Designing a nanobody against a tail assembly chaperone

This site on a tail assembly chaperone posed a mixed chemical problem. Its helices and a connecting loop presented hydrophobic side chains among serines and charged groups, many of them acidic. A binder had to cover the nonpolar surface without stranding polar atoms away from water.

Target sequence: MAVKLGDAPKTIEHIVKFKGTGQRLVFKVAFRNFTSSQFQALVASEISLGNLLVELITSWDAEVPLTAQGFADLEDHYPGVCAGFLEAWHDARRVAIEGN

Starting nanobody: AVQLQASGGGFVQPGGSLRLSCAASGFTDSVYLTGWFRQAPGKEREFVSAITWSGSGIYYADSVKGRFTISRDNSKNTVYLQMNSLRAEDTATYYCARRVITRDEVTGELYLRPVWGQGTQVTVSS

All structures here were computed, and every effect on binding was a prediction from a model's assessment of the interface, not a measurement.

In the starting design, the nanobody's CDR3 lay along target residues V43 to L49, while CDR1 and CDR2 faced the helix bearing target L86, E87 and H90. This design was the first lead, and each variant was built on, and compared with, the current lead.

1. G55E in CDR2 and P114L in CDR3 were together predicted to bind far worse. Binder G55 had made no steady contact, whereas P114 had rested against target S45 and E46. The variant could not be placed reliably, so its contacts were unknown. Glycine and proline both have unusual backbone preferences, and replacing either may have reshaped a loop.

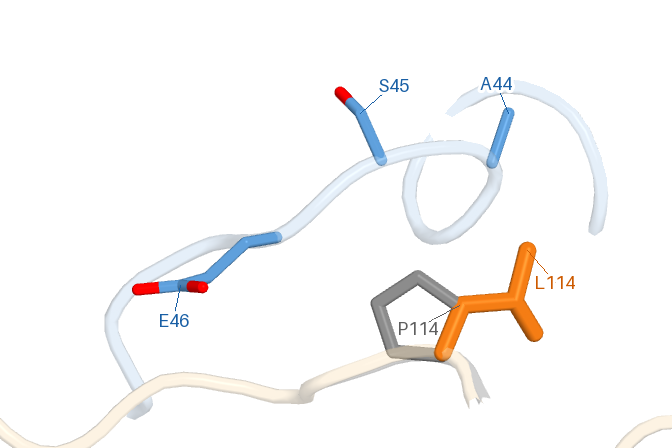
P114L overlaid on the earlier pose near target A44, S45 and E46, with the old side chain gray, the new one orange and target residues blue. Only one of the repeated predictions is pictured each time, with dashes for its possible hydrogen bonds; the text follows the consensus of the predictions, so the two can differ.

2. The CDR3 substitutions L112T and P114A were computed to be highly unfavorable. Binder L112 had packed against target V43 and formed a backbone hydrogen bond with I47, close to where P114 met the target loop. No dependable pose emerged. Threonine is shorter and more polar than leucine, and alanine is less constrained than proline, so both packing and loop shape may have suffered.

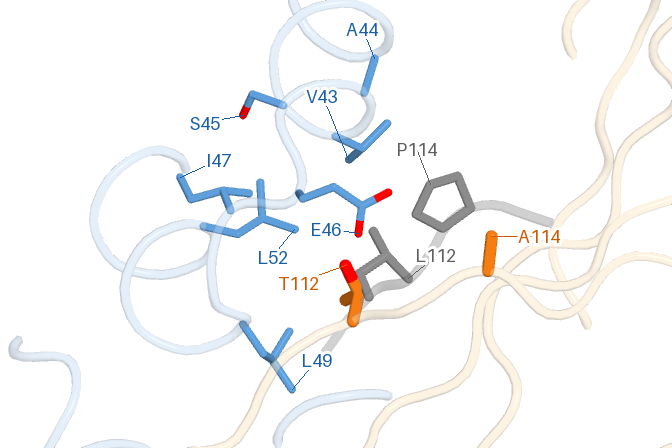
L112T and P114A beside target V43, S45, E46 and I47.

3. I101Y, L110Y, Y111S and P114K, all in CDR3, were predicted to destabilize the complex severely. In the lead, I101 had touched target L49 and A83, L110 had touched L49 and E75, and Y111 and P114 had lined the target loop. Two bulkier side chains may have crowded target L49, but without a trustworthy pose no single cause could be identified.

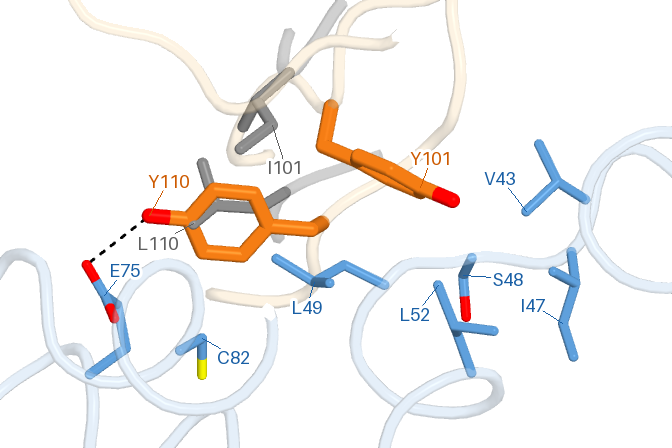
L110Y and I101Y near target L49, L52, E75 and C82.

4. The variant with L110K and Y111W in CDR3 was predicted to bind better and became the current lead. Binder K110 kept the backbone hydrogen bond to target L49 and the packing against L49 and E75, while adding a salt bridge to E75. Lysine plausibly suited this spot because its hydrocarbon stem can pack while its tip pairs with an acid. The larger ring of W111 retained target E46 and S48 and also reached I47. Either substitution, or both, could have supplied the gain.

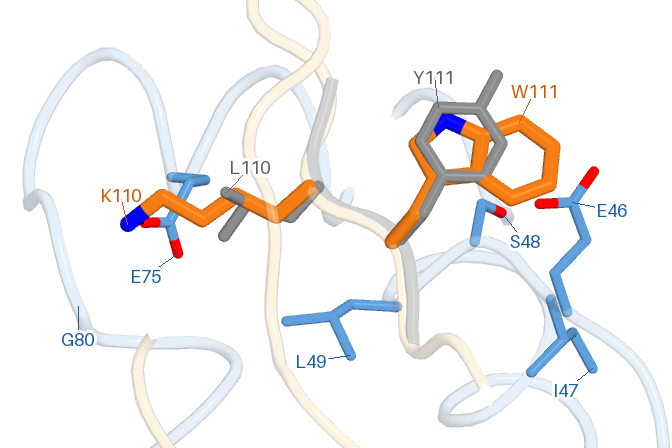
L110K and Y111W with target E46 to L49 and E75.

5. Y32Q in CDR1 with P114G in CDR3 was computed to be unfavorable. Binder Y32 had contacted target F39, L86 and H90 and hydrogen-bonded to H90, but glutamine kept only L86. G114 lost proline's hold on target S45 and E46. New packing elsewhere, including binder L112 against target L86, apparently did not compensate.

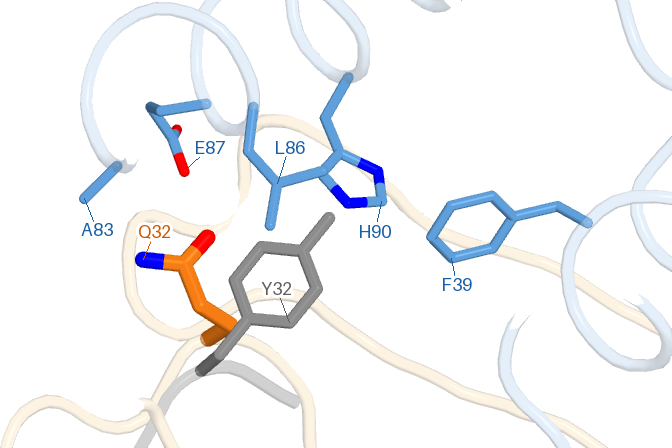
Y32Q among target F39, L86 and H90.

6. L33W in CDR1 and W111F in CDR3 gave a variant predicted to bind much worse. Binder L33 had only grazed target F39 and Q40, whereas W33 packed against Q40. F111 touched the same residues as tryptophan had. Elsewhere, binder Y32 lost target F39 but gained a hydrogen bond to the L86 backbone, and binder R113 lost its salt bridge to target E46. The cost may therefore have come from shifts in neighboring residues.

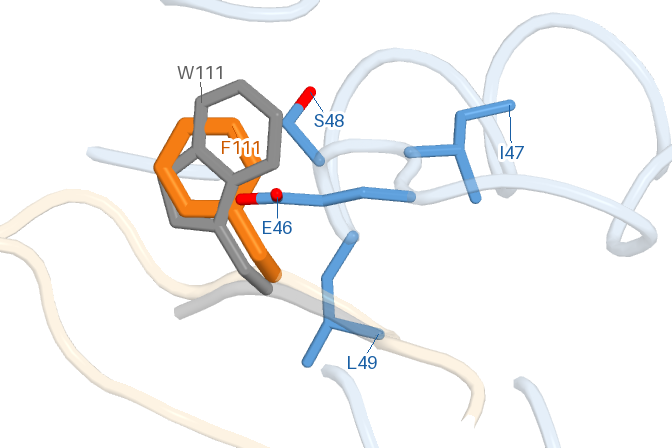
W111F alongside target E46, I47 and S48.

7. S56R and G57S in CDR2, with E109T and K110L in CDR3, were predicted to destabilize the complex. Binder R56 exchanged serine's hydrogen bond to target E87 for a salt bridge to D91, but sat near the positive target R94. S57 made only glancing contact. T109 lost a hydrogen bond to target S48, and L110 gave up the salt bridge to E75. These CDR3 losses may have outweighed the new charge pair.

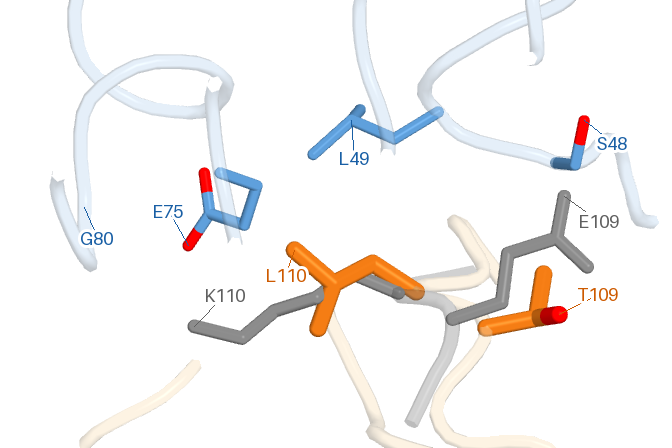
K110L and E109T near target S48, L49 and E75.

8. L33D in CDR1 and R99H in CDR3 were computed to be favorable, and both passed into the current lead. Binder H99 packed against target V43 and hydrogen-bonded to its backbone, just as arginine had. D33, like leucine, hardly reached the target, and binder I101 lost contact with target L49. The contacts did not explain the improvement.

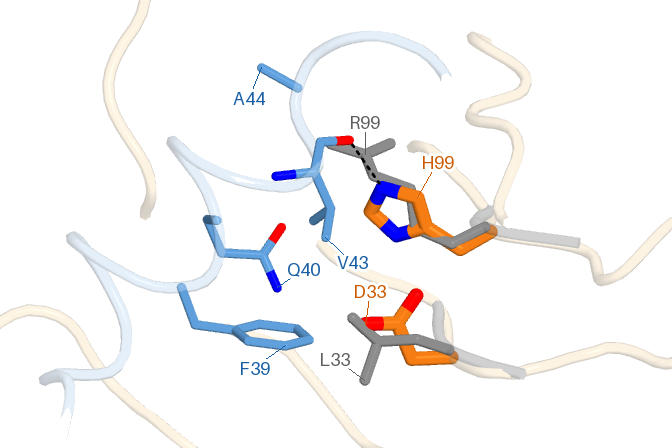
R99H and L33D with target F39, Q40 and V43.

9. Combining S56D in CDR2 with H99Q, K110L and W111Y in CDR3 was predicted to destabilize the complex greatly. The replaced residues had engaged target E87, V43, E75 and the loop around I47, and no reliable pose showed what survived. Leucine could not form lysine's salt bridge, which offered one possible contribution.

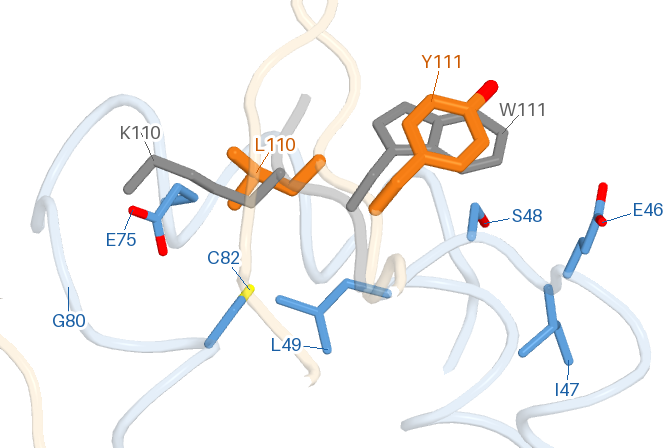
K110L and W111Y beside target E46 to L49 and E75.

10. S56T in CDR2 and L112G in CDR3 were computed to be strongly unfavorable. Binder S56 had hydrogen-bonded to target E87, and L112 had lain against V43. The variant's placement was uncertain. Threonine preserved a hydroxyl, whereas glycine removed the nonpolar side chain and may have loosened the backbone that paired with target I47.

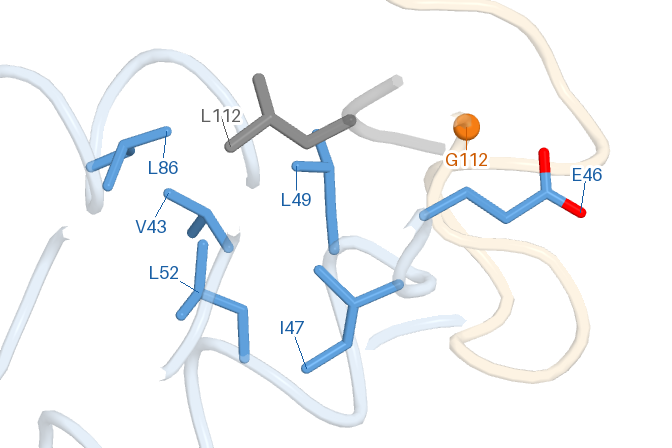
L112G overlaid on the earlier pose near target V43, I47 and L86.

11. With H99Q and W111Y in CDR3, the nanobody was predicted to bind far worse. Binder Q99 still touched target V43 but lost the hydrogen bond to its backbone. Y111 kept tryptophan's partners with a smaller ring. Binder P114 lost target E46, while E109 gained packing against target S48. This pair, also present in variant 9, was thus enough for a large predicted loss, perhaps through the missing hydrogen bond or reduced coverage of the loop.

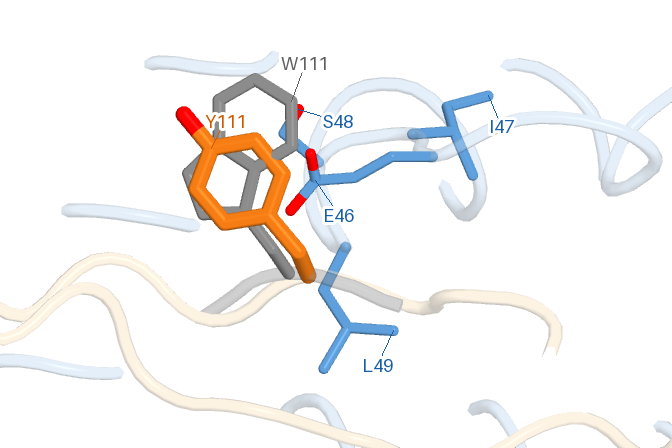
W111Y next to target E46, I47 and S48.

12. T52Y and S54H in CDR2, with W111A and L112R in CDR3, were computed to be very unfavorable. Binder T52 had packed against target H90 and S54 had hydrogen-bonded to E87, while W111 and L112 had covered the loop and V43. No credible pose was found, possibly because both sides of the interface were disturbed at once.

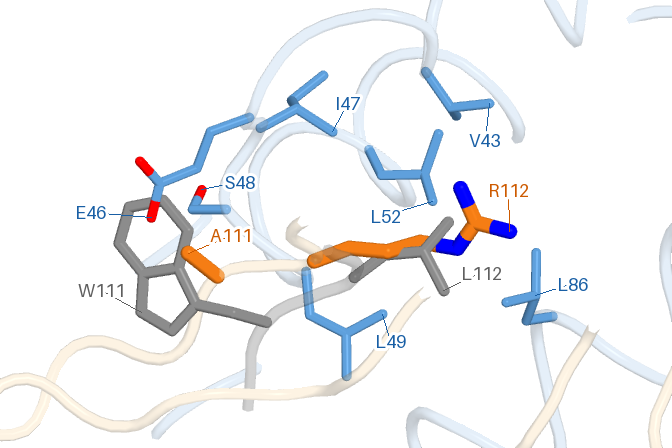
L112R and W111A among target V43, E46 to L49 and L86.

13. W111S and L112K in CDR3 were predicted to bind much worse than the current lead. The new contacts could not be assigned with confidence. Serine lacked the broad ring that had covered target E46 to S48, and lysine would have brought a charge toward nonpolar V43. Unlike at binder position 110, it may have found no acidic partner.

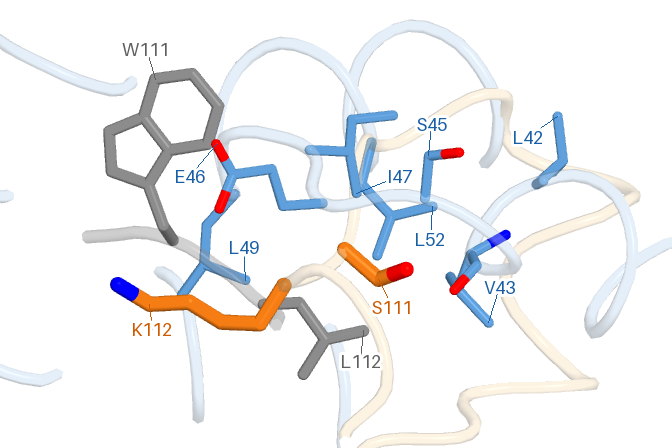
L112K and W111S overlaid on the earlier pose near target V43, E46 and I47.

14. S56I in CDR2 with L112N in CDR3 was predicted to destabilize the complex sharply. Isoleucine lacked the hydroxyl that had bonded to target E87, and asparagine replaced the hydrocarbon beside target V43 with an amide. The pose was again unresolved. Since asparagine roughly resembles leucine in shape, the result was consistent with a need for nonpolar character at binder position 112.

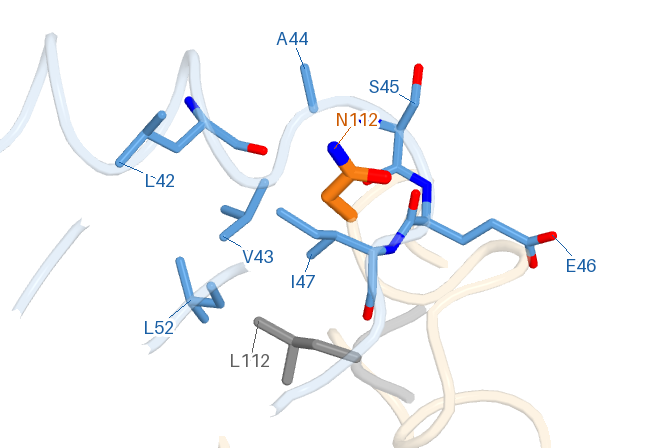
L112N overlaid on the earlier pose near target V43, I47 and L52.

15. S30R and Y32V in CDR1, with S56E and G57S in CDR2, were predicted to stabilize the complex, and all four entered the current lead. Binder S30 had lacked a steady partner, but R30 formed a salt bridge with target E87, which lost its hydrogen bonds to binder positions 54 and 56. V32 kept target L86 and gave up H90, E56 sat near the like-charged target D91, and S57 only brushed H90 and R94. Binder I101 gained packing against target L49 and A83, as did E109 against S48. The salt bridge and added packing plausibly outweighed the costs, although no substitution was tested alone.

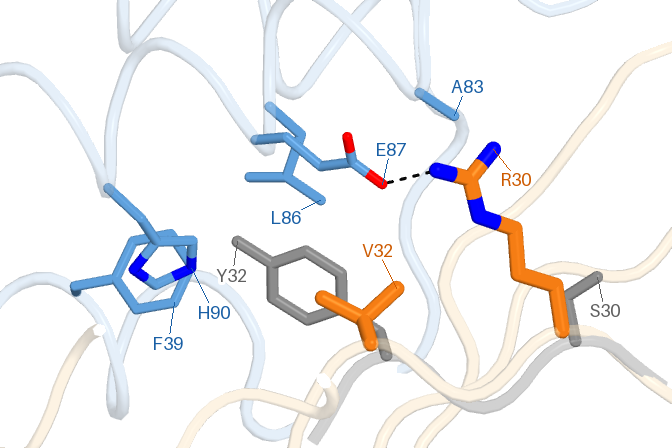
Y32V and S30R with target L86, E87 and H90.

16. I101F and R113H in CDR3 were computed to be highly unfavorable. Binder F101 kept target L49 and A83 and added L86. H113, however, made a hydrogen bond to target E46 where arginine had packed and formed a salt bridge, and binder R30 lost its bridge to target E87. The extra nonpolar contact apparently could not repay the lost charge pairs.

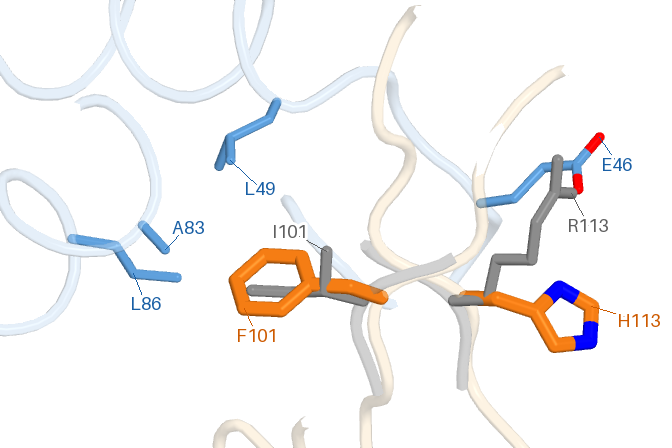
I101F and R113H near target E46, L49, A83 and L86.

Variant 15 was the best design overall and was predicted to bind far better than the start, with a confidently modelled interface. It carried S30R, Y32V, L33D, S56E, G57S, R99H, L110K and Y111W.

Final nanobody: AVQLQASGGGFVQPGGSLRLSCAASGFTDRVVDTGWFRQAPGKEREFVSAITWSGESIYYADSVKGRFTISRDNSKNTVYLQMNSLRAEDTATYYCARHVITRDEVTGEKWLRPVWGQGTQVTVSS

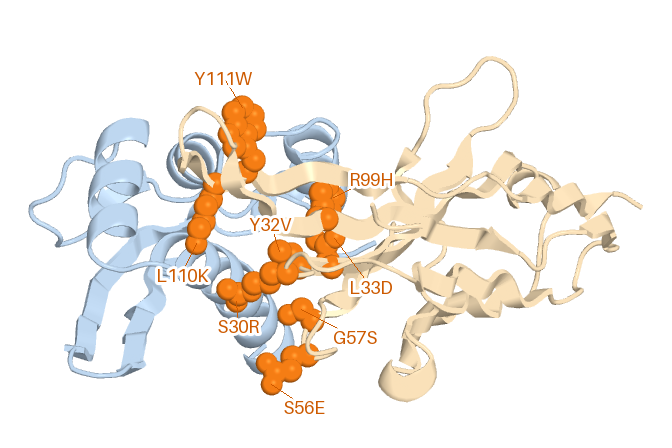
The whole final complex, with the target pale blue, the binder pale orange and side chains that differ from the start as orange spheres.

The predictions favored a CDR3 that followed the target loop, with the backbones of binder positions 110 and 112 hydrogen-bonded to target L49 and I47. Around these, they favored leucine at 112 against target V43 and L86, tryptophan at 111 across E46 to S48, proline at 114 against S45 and E46, isoleucine at 101 against L49 and A83, and histidine at 99 bonded to the V43 backbone. They also favored long, positive side chains opposite the target's glutamates: binder R30 with E87, K110 with E75 and R113 with E46. Binder V32 covered target L86, T52 and Y59 met H90, and the unvaried framework residues F37 and F47 met Q40.

The predictions argued against glycine, polar or charged residues at binder position 112, side chains smaller than tryptophan at 111, aromatic rings at 101, and replacing P114 or R113. Because substitutions always came in groups, each of these preferences remained an inference.